The target is a 4Fe-4S binding protein from a Clostridiales bacterium, possibly a single domain of it.

Target sequence: MTKRIKIFLYFPPEQTEKPLIHHLIKEYDLMINILQAEVKQGKRGKLTADFEGNDEALRNALTFLEGLGIKYKIFTKSIIWHEDKCIHCGACTAVCPSRALSMNPDDWSLSFNHDKCLLCELCIPACPVNAIDKDFSQ

Starting nanobody, numbered sequentially along the chain: QVQLVQSGGGLVQAGGSLRLSCAASVRISSIDAMGWYRQAPGKQRELVADIFSNGKLNYADSGKGRFTISRDNAKNTVYLQMNRLKPEDTAVYYCHAYDLSRSDPNAWGQGTQVTVSS

Here is the predicted structure of the unmutated complex.
């Protein structure tokens, strides 16, 4: 059964020019769709991607990343913003890398564009009133 | 590029055992990952097992519980011990190294045939 995970990778500088993604696609039979990347020669790299494959292929790929010392975070299924708890302070917008959470300049209310969300969870600990949470349906 | 020289393999009856060896041209303690892959006729090459410089191991489901990857740093050699072999284990087995000190980190051994008769 094919499964898709959203994953955030941190590349140390020695790996930013290496063909890791090619290796995973070719040898682990994965489909990888890059969603956002910040990669510069000789610097730390950041990558958000969808990995798609069967359960074994995904486990093998994650183990390969771990074996190479590549740090990663697997995203949750969705982020839930509880508008009724929100105080519109804007703290979460400071940590949202895709600007899925942003302030409306007309009335300074928070807005959440789920289509832009990378599911990185950085906003959850940033909220002082715990108005942002993970989806609990699995 | 890392040079990998394989030995072992051959013909064995189902239920038997074989040990594959892979000697590297550089110190294996400095190679980030080494592993074994196999390719049966008409199939894509697939992972069998990995061993990493940090000590982590990984086994594909096809050989889990029957195959053991190990290394001997003094001999610069990685081994694959294959027990309770089945006809479906018949394939060409390739040693692999992933050495981040190289611009192309991948290196492959020449391949060795393992044939398991029923």
């Amino acid at each position: 059964m094919t499964k898709r995970i959203k994953i955030f990778l941190y590349f140390p500088p020695e790996q930013t020019e290496k063909p890791l993604i090619h290796h995973l696609i070719k040898e682990y039979d994965l489909m990888i769709n890059i969603l956002q990347a910040e990669v510069k020669q000789g610097k730390r790299g950041k990558l958000t991607a969808d990995f798609e494959g069967n359960d074994e292929a995904l486990r093998n790929a994650l183990t390969f990343l771990e074996g190479l010392g590549i740090k990663y975070k697997i995203f949750t299924k969705s982020i839930i913003w509880h508008e009724d708890k929100c105080i519109h302070c804007g703290a979460c917008t400071a940590v949202c890398p895709s600007r899925a959470l942003s302030m409306n300049p007309d009335d300074w209310s928070l807005s959440f564009n789920h289509d832009k969300c990378l599911l990185c969870e950085l906003c959850i600990p940033a909220c002082p009133v715990n108005a942002i949470d993970k989806d609990f349906s699995q | 590029q890392v040079q990998l020289v394989q030995s072992g393999g051959g013909l064995v009856q189902a239920g038997g055992s074989l040990r594959l060896s892979c000697a590297a041209s550089v110190r294996i303690s400095s190679i980030d990952a080494m592993g074994w892959y196999r390719q049966a006729p008409g199939k894509q090459r697939e992972l069998v097992a990995d061993i990493f410089s940090n000590g982590k191991l990984n086994y594909a489901d096809s050989g889990k519980g029957r195959f053991t990857i190990s290394r001997d740093n003094a001999k610069n050699t990685v081994y694959l011990q294959m027990n309770r072999l089945k006809p479906e284990d018949t394939a060409v087995y390739y040693c692999h190294a992933y050495d981040l000190s190289r611009s192309d980190p991948n290196a492959w051994g020449q391949g060795t045939q393992v044939t398991v008769s029923s």

All structures and binding changes here are computed predictions, not measurements.

## Design 1: F52Y and Y98I

Q: The binder's Phe52, in CDR2, rests against target Thr63, Phe64 and Gly67. Its Tyr98, in CDR3, meets target His23, Phe64 and Leu68. Is F52Y with Y98I an upgrade over the parent sequence, the best design so far?

A: No, it is a large predicted downgrade, with no reliable binding arrangement. Adding a hydroxyl to one ring and removing the other may spoil the fit around target Phe64.

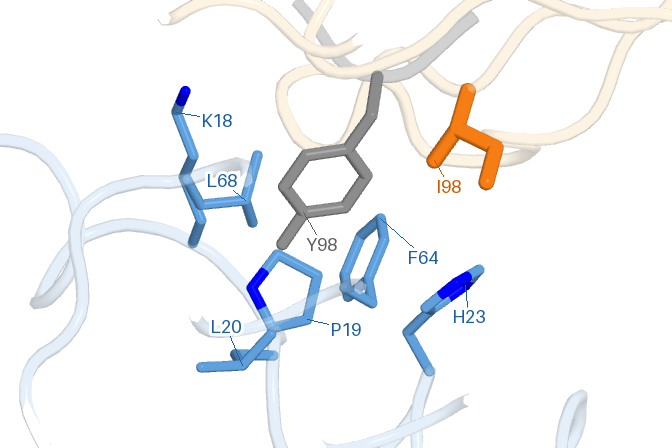
Y98I near target His23, Phe64 and Leu68, with the old side chain gray, the new one orange and target residues blue. In every panel, a dashed line is a polar contact in that particular model; a bond that most other predictions lack is treated as absent in the text.

## Design 2: Y98F and L100Q

Q: Beside binder Tyr98, Leu100 touches target Gln15 and Lys18, and its backbone hydrogen-bonds to Lys18. What is the verdict on Y98F with L100Q?

A: Unfavorable: predicted binding is much weaker, and the binder's placement is uncertain. The ring survives, so the lost hydroxyl or the polar glutamine could be responsible.

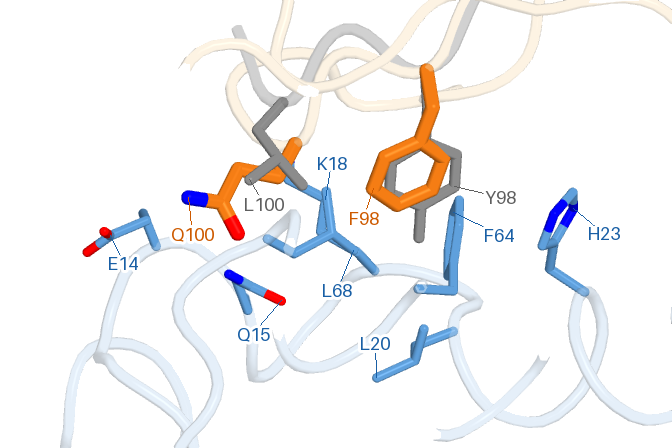
Y98F and L100Q, overlaid on the parent complex near target Gln15, Lys18 and His23.

## Design 3: D50Q and S103K

Q: Binder Asp50, in CDR2, hydrogen-bonds to target Tyr28, while Ser103, in CDR3, grazes target Lys18 and Pro19. Do D50Q and S103K give the target a stronger partner?

A: Yes, a stronger predicted partner, which becomes the parent sequence. Gln50 keeps the hydrogen bond, and Lys103 only brushes target Lys18. A neutral amide may be easier to bury than a carboxylate, though either replacement could contribute.

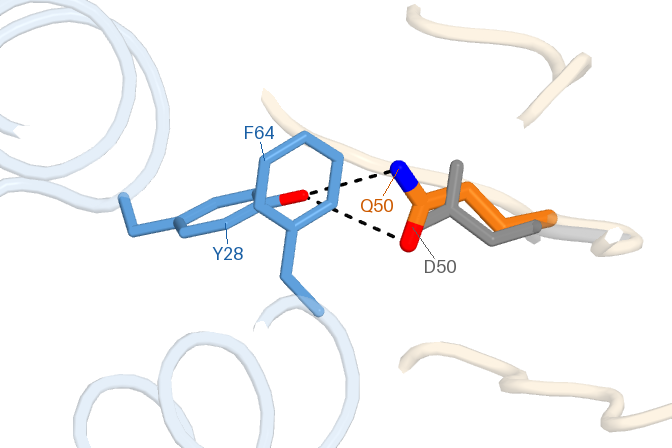
D50Q beside target Tyr28 and Phe64.

## Design 4: A33L and L100I

Q: Binder Ala33, in CDR1, just reaches target Phe64, and Leu100 lies against target Gln15 and Lys18. Do A33L and L100I make a weaker binder?

A: Yes, a far weaker one in the prediction. Leu33 presses against target Phe64, and Ile100 adds target Glu14 to leucine's contacts. However, hydrogen bonds from binder Tyr37 to target Tyr28 and binder Asn54 to target Gly67 disappear. The added bulk may push neighbors out of position.

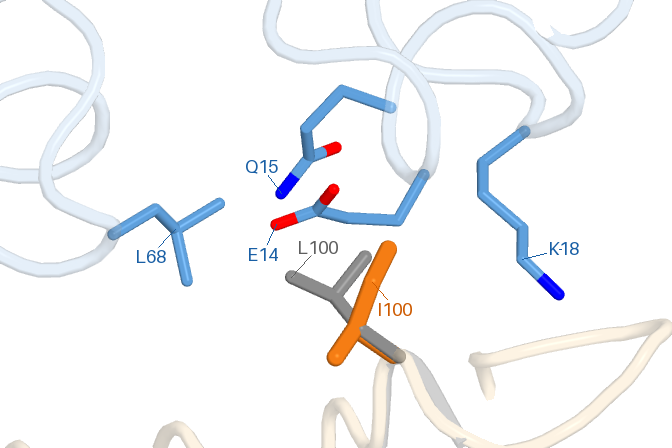
L100I beside target Glu14, Gln15 and Lys18.

## Design 5: N58S and Y98V

Q: Binder Asn58, in CDR2, hydrogen-bonds to target Asn60 and touches Thr63. Binder Tyr98 covers target His23, Phe64 and Leu68. True or false: the N58S, Y98V variant and the parent sequence bind about equally?

A: False; the variant is predicted to bind far worse. Ser58 loses the hydrogen bond, and Val98 misses target Leu68. The binder shifts, gaining a salt bridge from its Asp32 to target Lys18 but losing one from its Arg45 to target Glu27. The shorter side chains probably underfill the interface.

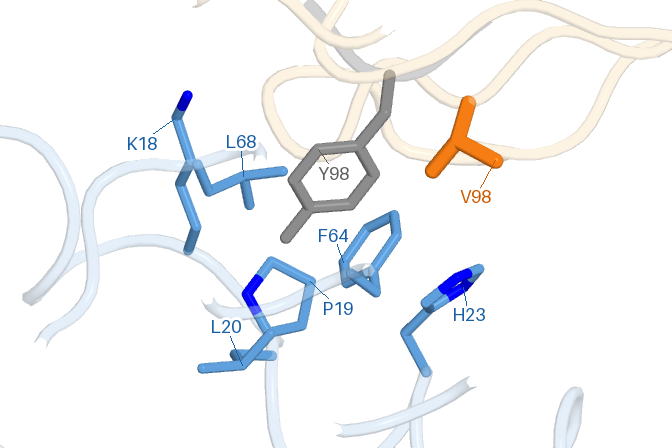
Y98V near target His23, Phe64 and Leu68.

## Design 6: Y98L and L100H

Q: Binder Tyr98 spans target His23, Phe64 and Leu68, with Leu100 against target Gln15 and Lys18. Is there any binding penalty from Y98L and L100H?

A: Yes, a heavy predicted penalty, with no dependable fit. Leucine may be unable to imitate a broad, flat ring, and histidine makes position 100 more polar.

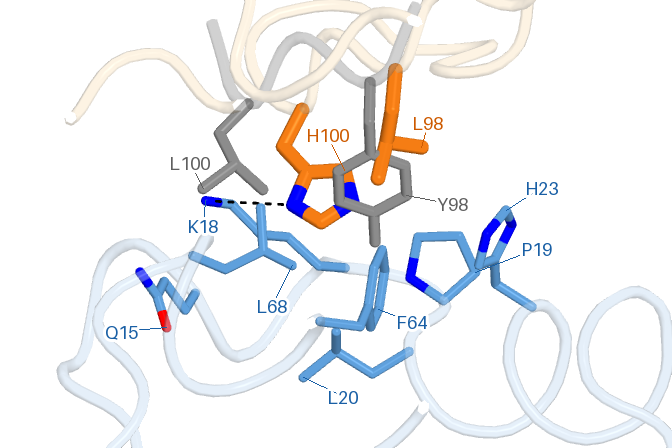
Y98L and L100H near target Gln15, Lys18, His23 and Phe64.

## Design 7: F52L and R102H

Q: Binder Phe52 lies over target Thr63, Phe64 and Gly67. Binder Arg102, in CDR3, hydrogen-bonds through its backbone to target Lys18. Is F52L with R102H an upgrade?

A: No, it is a steep predicted downgrade, and the complex is poorly defined. Histidine could in principle make the same backbone bond, so losing the phenyl ring is the likelier cause.

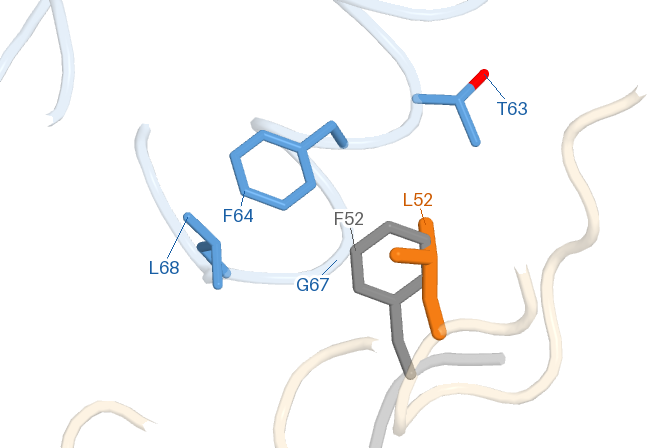
F52L near target Thr63, Phe64, Gly67 and Leu68.

## Design 8: Q50I and N58L

Q: Binder Gln50 and Asn58 hydrogen-bond to target Tyr28 and Asn60, respectively. What is the verdict on Q50I with N58L?

A: Favorable: predicted binding is stronger, and this becomes the parent sequence. Ile50 settles against target Phe64, and Leu58 against target Asn60 and Thr63. Binder Tyr37 and His96 gain contacts with target His23, and binder Phe52 trades target Thr63 for Leu68. Together, the nonpolar replacements seem to outweigh the lost hydrogen bonds, which only repay those given up with water.

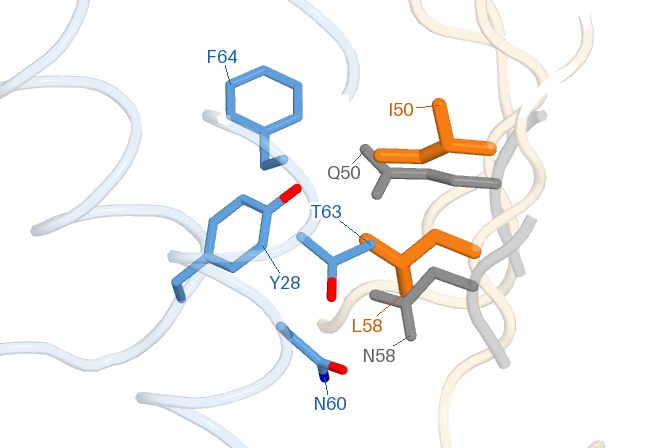
Q50I and N58L beside target Tyr28, Asn60, Thr63 and Phe64.

## Design 9: Y59I and S101L

Q: Binder Tyr59, in CDR2, skims target Asn60, and Ser101, in CDR3, skims target Gln15. Do Y59I and S101L give the target a stronger partner?

A: No, the modelled partner is weaker. Neither new side chain keeps hold of the target, and contacts from binder Tyr37 to target Tyr28 and binder His96 to target His23 lapse. The effect may be indirect, through loop shape.

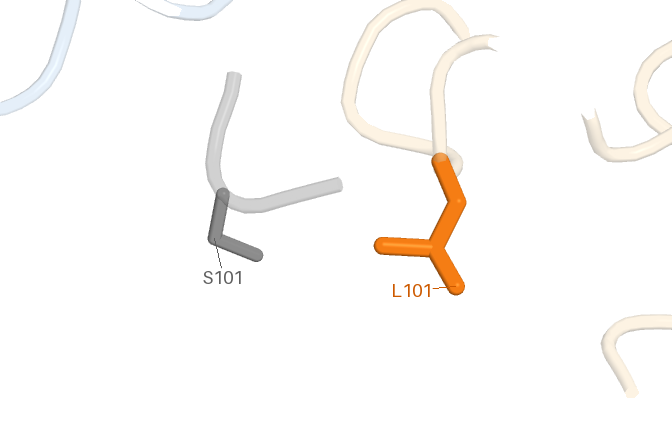
S101L, with the parent binder overlaid on the new complex and no target residue close enough to draw.

## Design 10: I50N and F52L

Q: Binder Ile50 and Phe52 both touch target Phe64, and Phe52 also covers Gly67 and Leu68. Do I50N and F52L weaken binding?

A: Yes, predicted binding is much weaker, with no trustworthy placement. Polar residues at position 50 are tolerated in earlier designs, so suspicion again leans toward F52L.

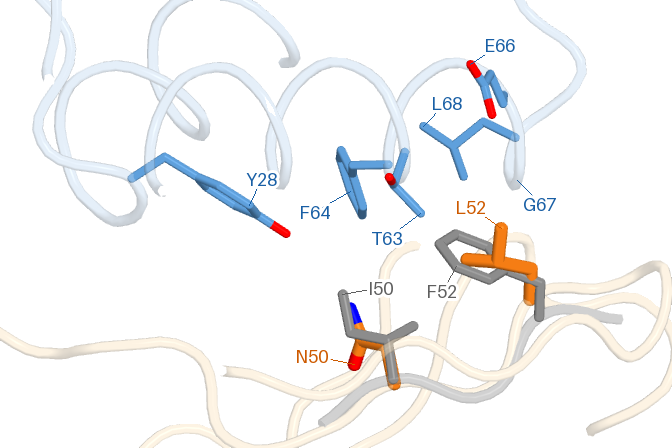
I50N and F52L, overlaid on the parent complex near target Tyr28, Phe64 and Leu68.

## Design 11: L100F and K103R

Q: Binder Leu100 now touches target Leu68 and hydrogen-bonds through its backbone to target Gln15. Binder Lys103 brushes target Pro19. True or false: L100F with K103R leaves binding about the same?

A: False; predicted binding is worse. Phe100 touches target Gln15 and Leu68, its backbone bond moves to target Lys18, and Arg103 stays peripheral. Binder Tyr37 and His96 lose the same contacts as in design 9, perhaps because the larger ring nudges the binder.

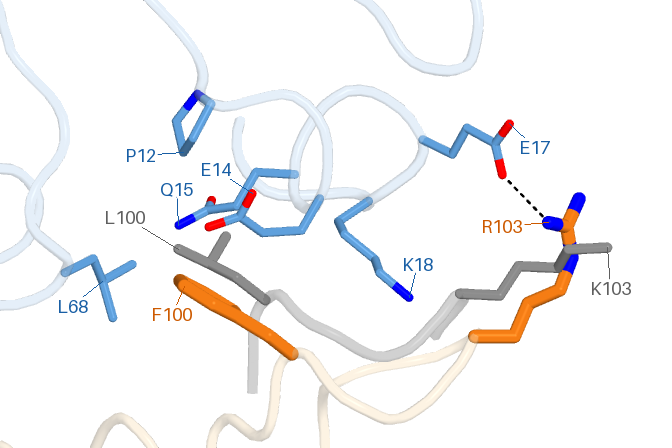
L100F and K103R near target Gln15, Lys18 and Leu68.

## Design 12: F52Y and Y98Q

Q: Binder Phe52 and Tyr98 share target Phe64 and Leu68. Tyr98 also touches target His23 and Leu20, hydrogen-bonding to Leu20's backbone. Is there any penalty from F52Y and Y98Q?

A: Yes, a large predicted penalty, and the arrangement is uncertain. Glutamine can form hydrogen bonds but probably cannot match the ring's coverage, while Tyr52 brings a hydroxyl toward a nonpolar patch.

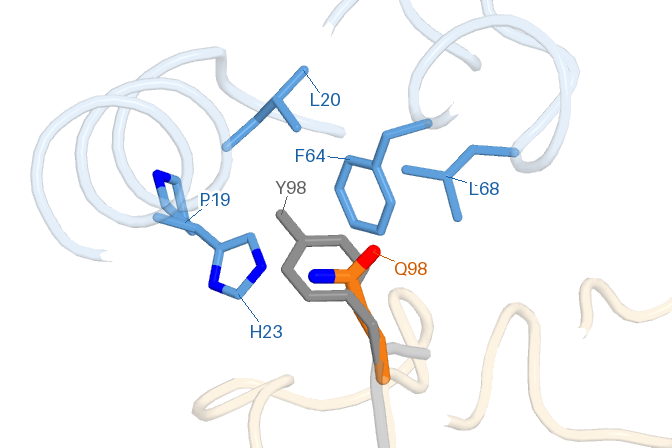
Y98Q, overlaid on the parent complex near target Leu20, His23 and Phe64.

## Design 13: A33R and F52H

Q: Binder Ala33 lightly touches target Phe64 and Leu68, which binder Phe52 also covers. Is A33R with F52H an upgrade?

A: No, it is a major computed downgrade, without a convincing complex. Charged arginine and polar histidine both seem ill suited to this oily surface.

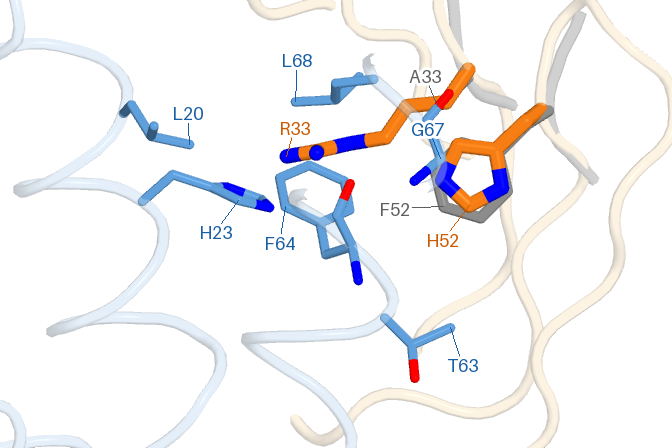
A33R and F52H, overlaid on the parent complex near target Phe64, Gly67 and Leu68.

## Design 14: N54Y and Y98Q

Q: Binder Asn54, in CDR2, now only grazes target Gly67, while Tyr98 lies among target Leu20, His23, Phe64 and Leu68. What is the verdict on N54Y with Y98Q?

A: Unfavorable: expected binding is far weaker, with no clear placement. Y98Q also fares badly in design 12, making it the main suspect.

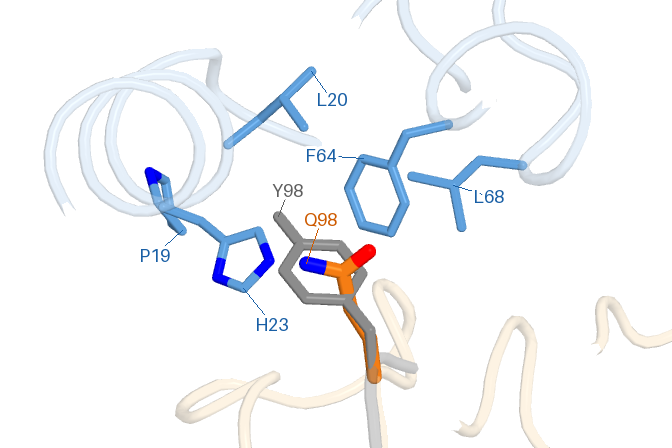
Y98Q, overlaid on the parent complex near target Leu20, His23, Phe64 and Leu68.

## Design 15: L58D and L100F

Q: Binder Leu58 rests against target Asn60 and Thr63, and Leu100 against target Leu68. Do L58D and L100F give the target a stronger partner?

A: No, a much weaker predicted partner that cannot be placed reliably. L100F accompanies a smaller loss in design 11, suggesting that a charge at position 58 adds to the damage.

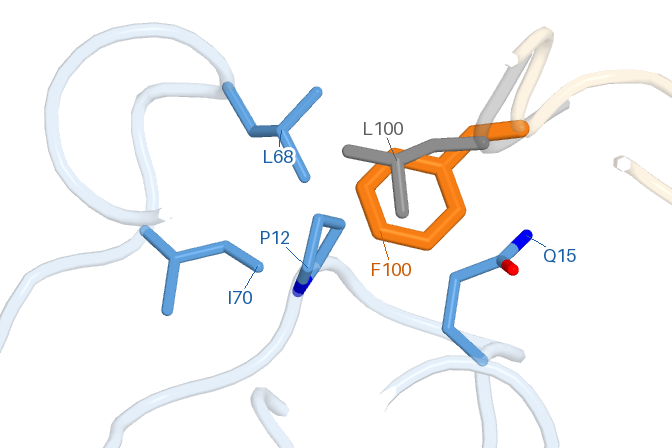
L100F, overlaid on the parent complex near target Gln15 and Leu68.

## What the predictions favor

Design 8 is the best overall, with a confidently modelled interface and far better predicted binding than the start. It carries D50I, N58L and S103K.

Final sequence: QVQLVQSGGGLVQAGGSLRLSCAASVRISSIDAMGWYRQAPGKQRELVAIIFSNGKLLYADSGKGRFTISRDNAKNTVYLQMNRLKPEDTAVYYCHAYDLSRKDPNAWGQGTQVTVSS

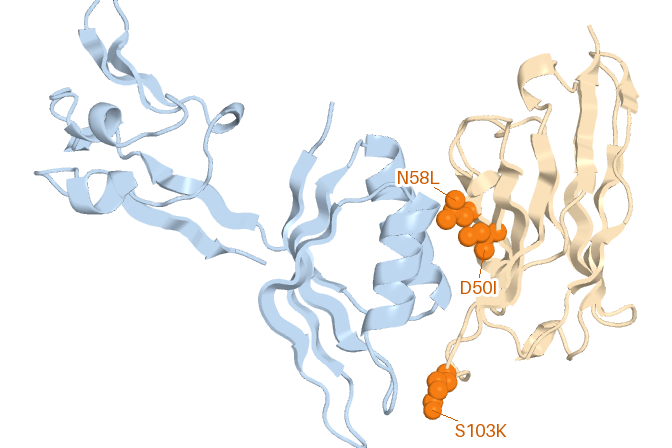
The final complex, with the target pale blue, the binder pale orange and side chains differing from the start as orange spheres.

The predictions favor nonpolar coverage of target Phe64 and Leu68 by binder Phe52 and Tyr98, whose hydroxyl can also reach the backbone of target Leu20. Every design replacing either ring fares far worse, though always with another replacement alongside. Aliphatic side chains suit binder positions 50 and 58 as a pair, and none of the alternative designs improves on Leu100.

Around this core, the favored design retains hydrogen bonds from binder Tyr37 to target His23 and Tyr28. It also keeps salt bridges from binder Arg45, Lys56 and Asp61 to target Glu27, Glu66 and Arg59, respectively, although these positions are untested.

The predictions argue against bulk at binder position 33, charge at 58, and nonpolar replacements at the periphery that gain no contact.